Interviewer: The target is glutathione-dependent peroxiredoxin: MVIKVGEKIPSSNFKVLKGETPITISSEELFSNKKTVLFSVPGAFTPKSTNDQVPSYLKKADEIFSLGIEKIYCVSVNDSFVMDAWSKHCKVNGKILMLADGHCEFFTNIGLEMDCTRFTLGYRCERFSMIIDDDIVKSLNVEEPGGPVDISSAKVIVEQLKNENSRK

The starting nanobody, numbered sequentially, is: QVQLVESGGGLVQPRGSLRLSCAASGFTDDILVMSWYRQAPGKEREMVSTIRSSNGRINYSDSVKGRFTISRDNAKNTVYLHMNSLKPEDTAVYYCNAWNFGDSPWGQGTQVTVSS

Co-folded model of the target and the binder:
Amino acid sequence: MVIKVGEKIPSSNFKVLKGETPITISSEELFSNKKTVLFSVPGAFTPKSTNDQVPSYLKKADEIFSLGIEKIYCVSVNDSFVMDAWSKHCKVNGKILMLADGHCEFFTNIGLEMDCTRFTLGYRCERFSMIIDDDIVKSLNVEEPGGPVDISSAKVIVEQLKNENSRK
Amino acid sequence: QVQLVESGGGLVQPRGSLRLSCAASGFTDDILVMSWYRQAPGKEREMVSTIRSSNGRINYSDSVKGRFTISRDNAKNTVYLHMNSLKPEDTAVYYCNAWNFGDSPWGQGTQVTVSS
Repeated sequence: MVIKVGEKIPSSNFKVLKGETPITISSEELFSNKKTVLFSVPGAFTPKSTNDQVPSYLKKADEIFSLGIEKIYCVSVNDSFVMDAWSKHCKVNGKILMLADGHCEFFTNIGLEMDCTRFTLGYRCERFSMIIDDDIVKSLNVEEPGGPVDISSAKVIVEQLKNENSRK
Repeated sequence: QVQLVESGGGLVQPRGSLRLSCAASGFTDDILVMSWYRQAPGKEREMVSTIRSSNGRINYSDSVKGRFTISRDNAKNTVYLHMNSLKPEDTAVYYCNAWNFGDSPWGQGTQVTVSS
């Protein structure tokens, strides 16, 4: 069942590569007591993720931070070694923290896993983005299967953040 | 080299029918998602229908539900869009897309024009 706006992010653990050492970071450490943006990719190094989605967030990163966002996360099922190498390939330079959901636990718990075992890709995820405020989902933007990067892009996140701020 | 060739467009009167075809070549593996998109003049490309081979799941945009049917012939690596009860609002260039995590360029499209 897909997570809904207003629901709490379920507890999960992610891996990040610190230097050469994988470390575990909990969902509580990532999402509690802060406002964050998270987007997913079906796989590191895949063309739409590398050429469209990550660049859109790099382009808008400073604007997103200025709108009250403390961190930008990118999550995939690839392990932390792959995610770190991909981070360097994309030249994210610390603006995006790359998270590994290596067992597809986070994606499965929010109902956005994608079974690609028939294609020898294991379990993957749908392409989506979220605004998360103190563990609570404030927006969720899920792409059509196989579609272009559109509603999960940084442009849409910026529009949503501006709309939230204009209501205050 | 992945190639997608759309065909079957044309001029049709309202409430008419058309069948679009999209032949996919250059794929070495099974295709995870095949889809139809359309773009009307001055508008952005929008999803029309998708078919996912992993579980056979089919999605339609709200504007075409009940009128359009997507189908796939795996032996020919071809996807079809059966369009019924056509309206002037369906006038657009129709593009197919095939995706299996790799690059999935768009074809040149096929024009559908629904006259008054």

Designer: However plausible they look, all structures and binding effects here are computed, not measured.

Interviewer: What does S53A/D103N do?

Designer: It is predicted to be harmless, with no real gain, so the starting design remains the parent. In CDR2, Ala53 loses the backbone hydrogen bond Ser53 made to the target's Arg118. In CDR3, Asn103 rests against the target's Pro47 as Asp103 did. That bond and that charge both seem dispensable.

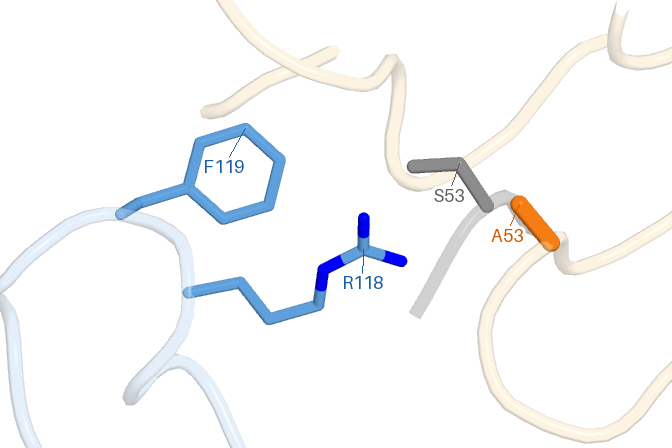
S53A near the target's Arg118 and Phe119, with old side chains gray, new ones orange and target residues blue. Each close-up shows one of several predicted models, with close polar atoms joined by dashes; the text counts only contacts that most of the models share.

Interviewer: And I31K/L32P, in CDR1?

Designer: This pair is predicted to be harmful and is dropped. Leu32 lay against the target's Phe119, which Ile31 only grazed, and the mutant has no reliable placement. Proline may distort the loop, or lysine may suit this hydrophobic patch poorly.

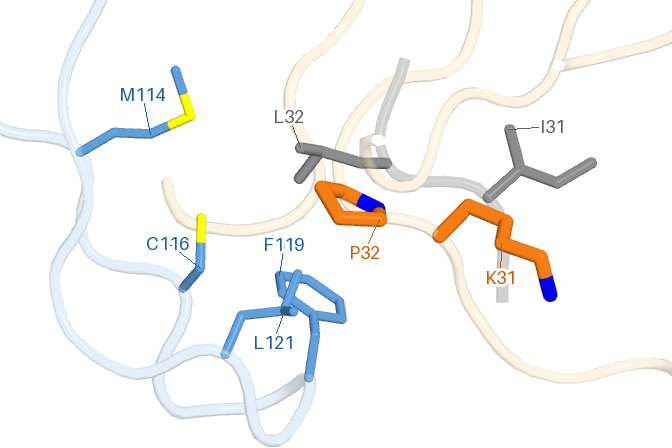
I31K/L32P with the target's Met114, Cys116, Phe119 and Leu121.

Interviewer: How about D29S/D103S?

Designer: It is predicted to be very helpful and becomes the parent. In CDR1, Ser29 brushes the target's Phe119, where Asp29 had no stable contact, while Ser103 lets go of Pro47. The binder's Phe101 trades the target's Met114 and Cys116 for Gly43. These modest changes hardly explain so large a gain, and neither substitution can take sole credit.

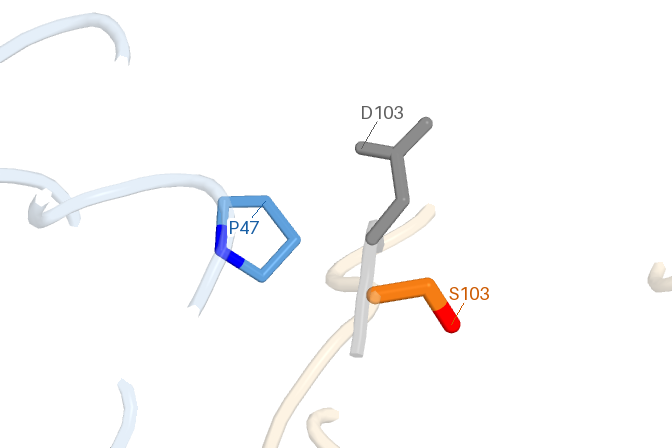
D103S beside the target's Pro47.

Interviewer: What happens with S35E/S54D/F101Q?

Designer: The mutant is predicted to be very harmful and is discarded. Ser35 in CDR1 skimmed the target's Pro145, Ser54 in CDR2 bonded through its backbone to Arg118, and Phe101 in CDR3 nestled among Pro42, Gly43, Thr46, Leu121 and Arg124. No trustworthy complex emerges now. Losing the ring or adding acids could each be responsible.

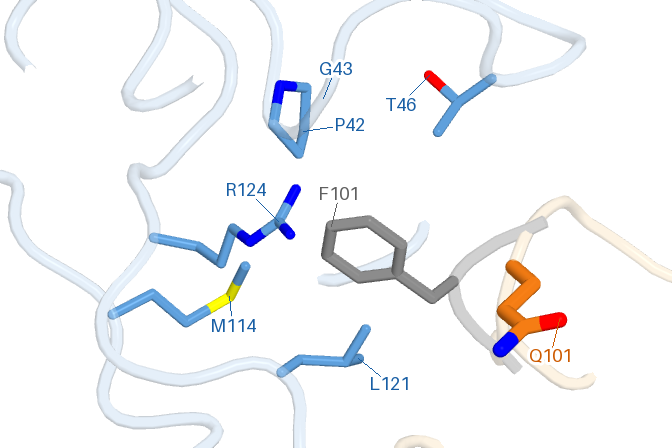
F101Q overlaid on the parent's pose, with the target's Pro42, Thr46, Leu121 and Arg124.

Interviewer: And S54Q alone?

Designer: That is predicted to be strongly harmful, so Ser54 stays. The binder, whose Ser54 backbone bonded to the target's Arg118, no longer docks convincingly. Glutamine can make the same backbone bond, so perhaps its longer side chain fits badly in this pose.

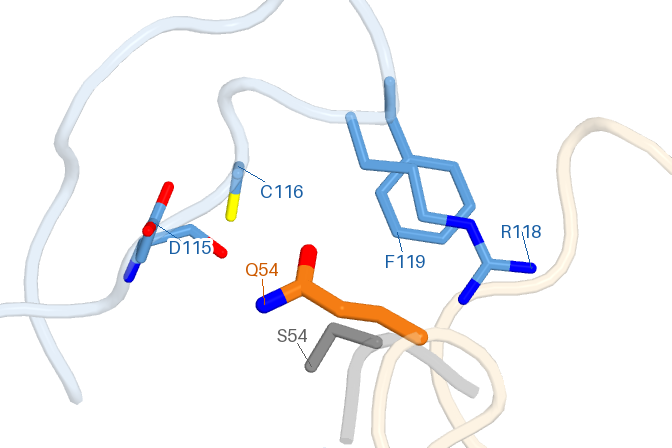
S54Q overlaid on the parent's pose, near the target's Asp115, Arg118 and Phe119.

Interviewer: What about D30E/F101V?

Designer: It is predicted to be very harmful, and the parent stands. Asp30 in CDR1 only grazed the target's Phe119, whereas Phe101 filled the area around Pro42 and Leu121. The mutant's position is uncertain. Valine may be unable to replace the ring, though the longer acid could contribute.

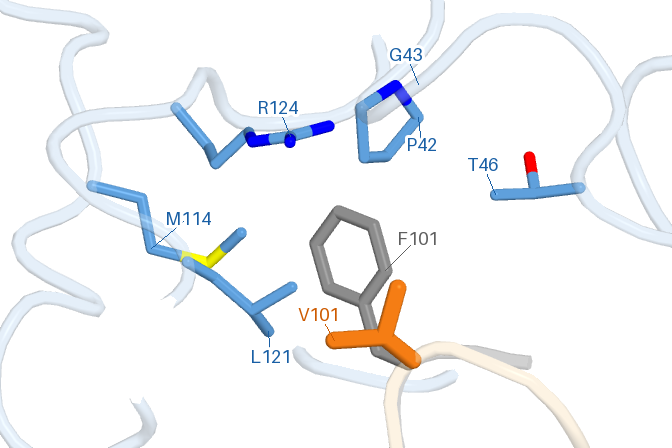
F101V overlaid on the parent's pose, with the target's Pro42, Thr46, Leu121 and Arg124.

Interviewer: How does S54Q/F101P/S104N fare?

Designer: This combination is predicted to be helpful and becomes the parent. The binder shifts, and Pro101 meets the target's Cys116, Phe119 and Leu121, leaving the Pro42 area. Gln54 lies against Asp115 and bonds to its backbone, replacing the link to Arg118. In CDR3, Asn104 bonds to the backbone of Gly146, where Ser104 bonded to Lys48.

The binder's Asp30 gains a salt bridge to Arg118, Ser29 settles on Phe119 and Leu32 reaches Met114, while packing on the target's Pro145, Gly146 and Pro148 is reduced. Since S54Q alone was predicted to be harmful, glutamine apparently needs the accompanying substitutions, perhaps for the shifted pose.

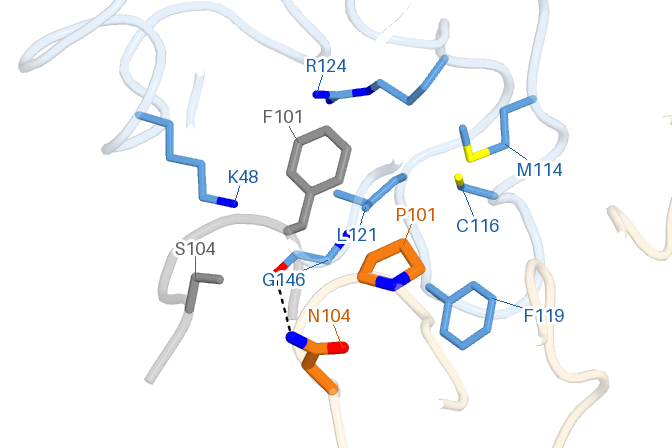
F101P and S104N with the target's Lys48, Cys116, Phe119, Leu121 and Gly146.

Interviewer: What comes of R52Y/R57F/P101E?

Designer: It is predicted to be severely harmful and is set aside. In CDR2, Arg52 formed salt bridges with the target's Glu126 and Glu144, and Arg57 paired with Glu126 and touched Val2. Uncharged rings cannot replace that pairing: Tyr52 only skims Phe119 and Thr120, and Phe57 has no lasting contact. The binder docks differently, with Glu101 bonding to the target's Thr46, Lys48 and Ser49 and pairing with Arg127. Those new contacts apparently fail to compensate.

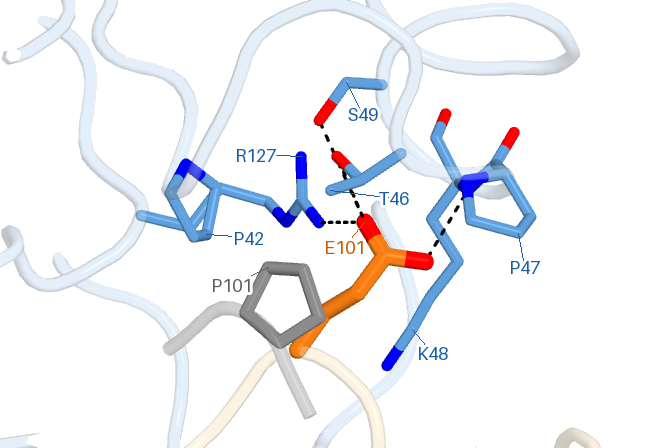
P101E with the parent overlaid on the new pose, beside the target's Thr46, Lys48, Ser49 and Arg127.

Interviewer: And Q54N?

Designer: The substitution is predicted to be very harmful, so Gln54 is kept. Asn54 only brushes the target's Glu113, Met114 and Asp115, losing both the packing on Asp115 and the bond to its backbone. The amide is the same but the side chain is one carbon shorter, which suggests that reach matters.

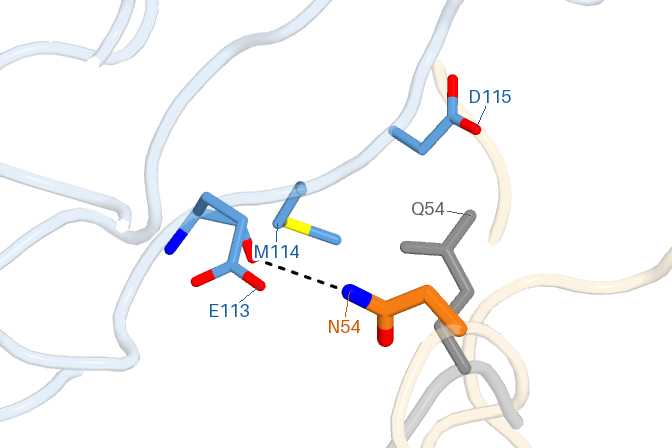
Q54N with the target's Glu113, Met114 and Asp115.

Interviewer: What about S29D/Q54N?

Designer: It is predicted to be harmful, though less so than Q54N alone, and is not kept. Position 29 swaps packing on the target's Phe119 for a backbone bond to Arg118. Asn54 bonds to the backbone of Glu113 instead of Asp115, and the binder's Pro101 loses Cys116. The alternative bonds may partly offset the loss of glutamine.

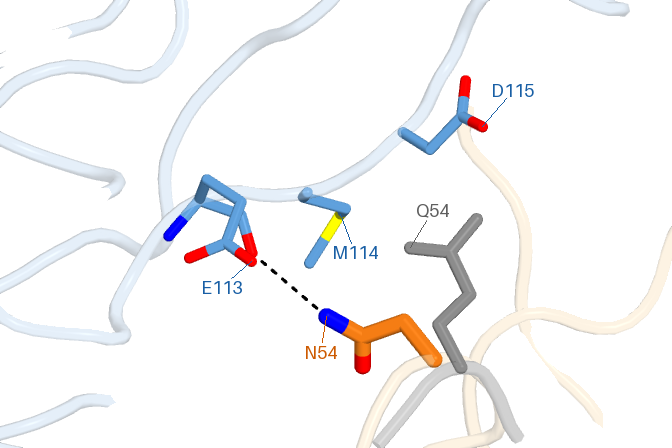
Q54N, within the S29D/Q54N mutant, beside the target's Glu113, Met114 and Asp115.

Interviewer: How does N55Y/P101L do?

Designer: This mutant is predicted to be highly harmful and is dropped. Asn55 in CDR2 scarcely met the target's Gly111, while Pro101 sat against Cys116, Phe119 and Leu121. No dependable pose remains. Leucine is also hydrophobic, so proline's rigidity may matter, but the bulky tyrosine could equally be at fault.

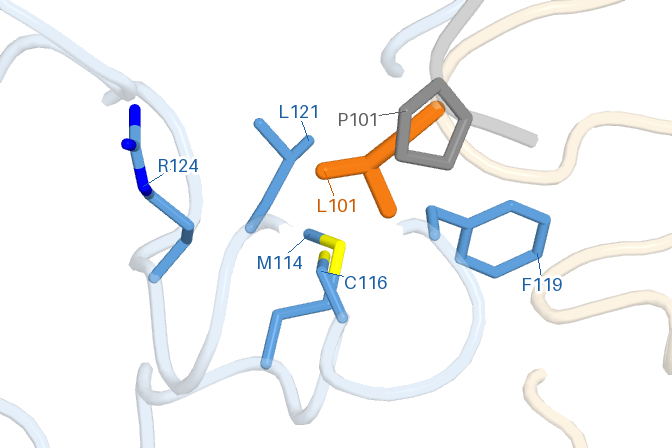
P101L overlaid on the parent's pose, with the target's Cys116, Phe119 and Leu121.

Interviewer: And L32W?

Designer: It is predicted to be harmful, so Leu32 stays. Tryptophan keeps leucine's contacts with the target's Met114 and Phe119, but the binder's Gln54 loses Asp115 and its Arg57 loses Val2. The binder's Tyr37 and Asn97 gain contacts at the target's Gly147 and Gly146. The larger ring may tip CDR2 away from its partners.

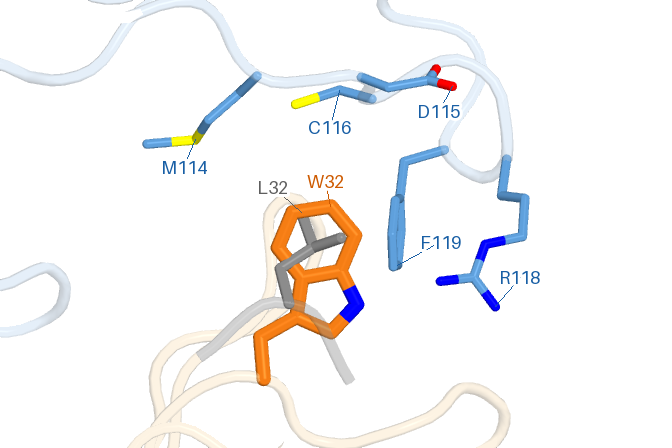
L32W with the target's Met114, Asp115 and Phe119.

Interviewer: What does D30W/N59T/N100I do?

Designer: Together they are predicted to be very harmful, and none is retained. Trp30 leans on the target's Arg118 and Phe119 but cannot form aspartate's salt bridge. In CDR2, Thr59 loses Asn59's hydrogen bond to the target's Glu144. In CDR3, Ile100 touches Phe119 as Asn100 did, while the binder's Pro101 loses Cys116 and Leu121. Hydrophobic contact seems a poor exchange for those polar links, though the blame cannot be divided.

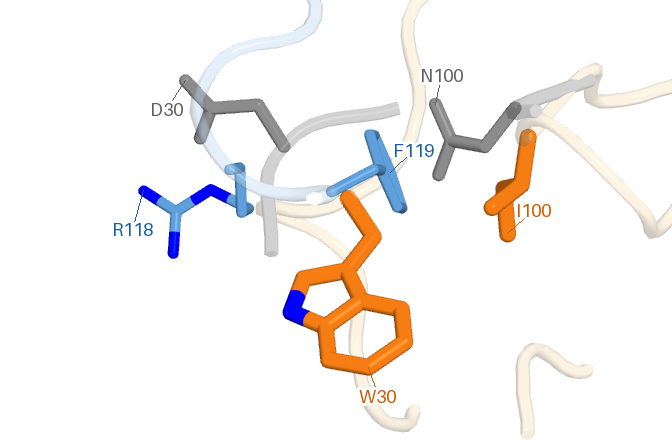
D30W and N100I with the target's Arg118 and Phe119.

Interviewer: And N100D?

Designer: That one is predicted to be harmless but brings no advantage, so the parent is unchanged. Asp100 still contacts the target's Phe119, and the binder's Asp30 replaces Ser29 against that ring. The position seems to tolerate a negative charge.

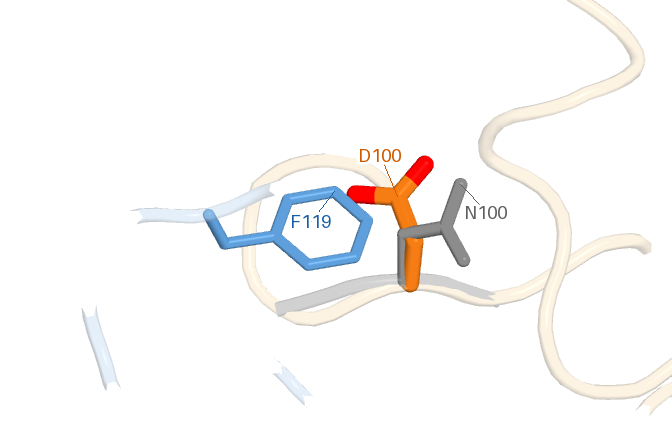
N100D beside the target's Phe119.

Interviewer: What about L32I/N100Q?

Designer: The pair is predicted to be neutral and is not adopted. Ile32 keeps the target's Met114 and Phe119, and Gln100 keeps Phe119. Similar chemistry and size appear sufficient at both positions.

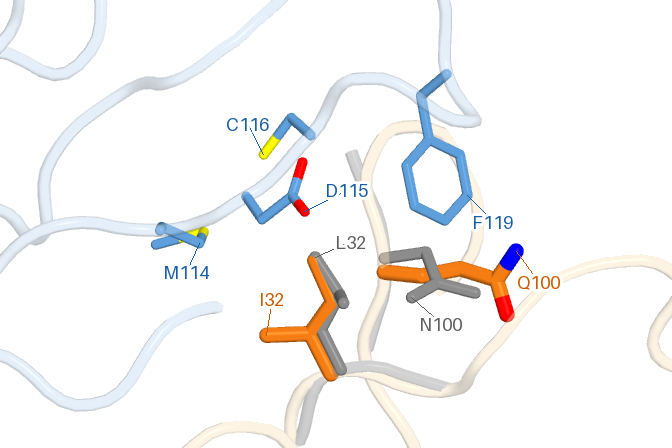
L32I and N100Q with the target's Met114 and Phe119.

Interviewer: How does L32Y/R52H turn out?

Designer: It is predicted to be harmful, and the parent stays. Tyr32 adds packing on the target's Asp115 and Cys116, plus a bond to the Asp115 backbone. However, His52, shorter than arginine and mostly uncharged, loses the salt bridges to Glu126 and Glu144, and the binder's Pro101 loses Leu121. Lost charge pairing is a likely cause, though a ring at 32 may also cost something, as tryptophan did.

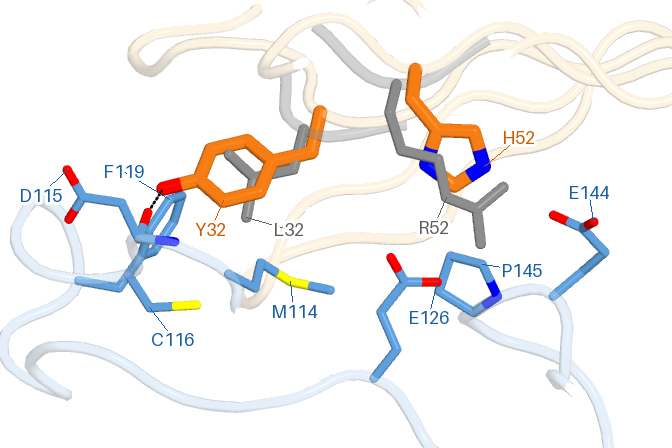
L32Y and R52H with the target's Asp115, Phe119, Glu126 and Glu144.

Interviewer: And T28V, in CDR1?

Designer: It is predicted to be helpful and is carried forward. Neither threonine nor valine holds any stable contact with the target. The binder's Ser29 moves from the target's Phe119 to a hydrogen bond with Arg118, and Asp30 takes up packing on Phe119. The benefit may be indirect, through the shape of the loop.

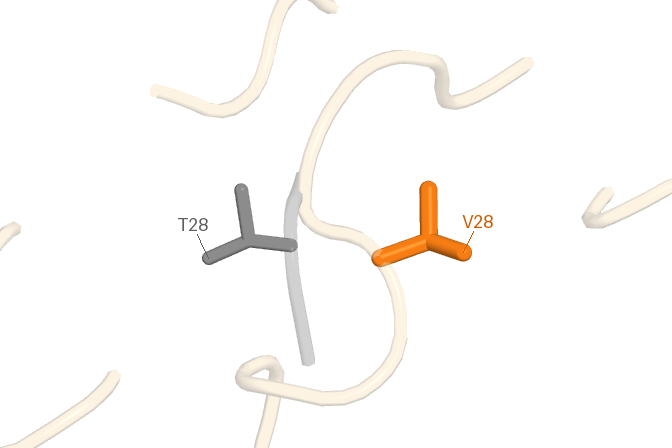
T28V with the parent overlaid on the new pose, and no target residue close enough to draw.

Interviewer: Which design comes out best overall?

Designer: The one carrying T28V/D29S/S54Q/F101P/D103S/S104N. It has a confidently modelled interface and is predicted to be far better than the start: QVQLVESGGGLVQPRGSLRLSCAASGFVSDILVMSWYRQAPGKEREMVSTIRSQNGRINYSDSVKGRFTISRDNAKNTVYLHMNSLKPEDTAVYYCNAWNPGSNPWGQGTQVTVSS

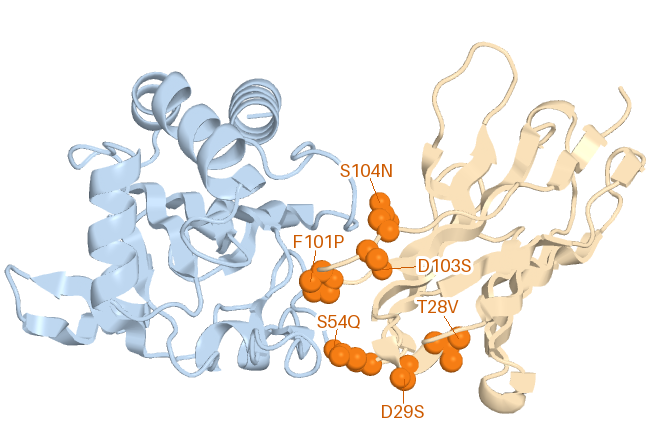
The final complex, with the target pale blue, the binder pale orange and side chains that differ from the start as orange spheres.

Interviewer: What does this target want from a binder?

Designer: The predictions favor covering the target's hydrophobic Met114, Phe119 and Leu121, using leucine or isoleucine at binder position 32, Trp99 and a compact Pro101. Position 100 accepts asparagine, aspartate or glutamine.

Around that patch they favor matched charges and hydrogen bonds: binder Arg52 and Arg57 at the target's Glu126, Arg52 and Asn59 at Glu144, and Ser29 and Asp30 at Arg118. With Pro101 and Asn104 present, position 54 prefers glutamine, which is long enough to reach the target's Asp115 backbone. Valine at 28 appears to help without touching the target.

They argue against tryptophan at 32, asparagine at 54 and combinations that remove the charges at 30, 52 or 57. They also caution against judging a substitution apart from its neighbors, since Gln54 is favored only in combination.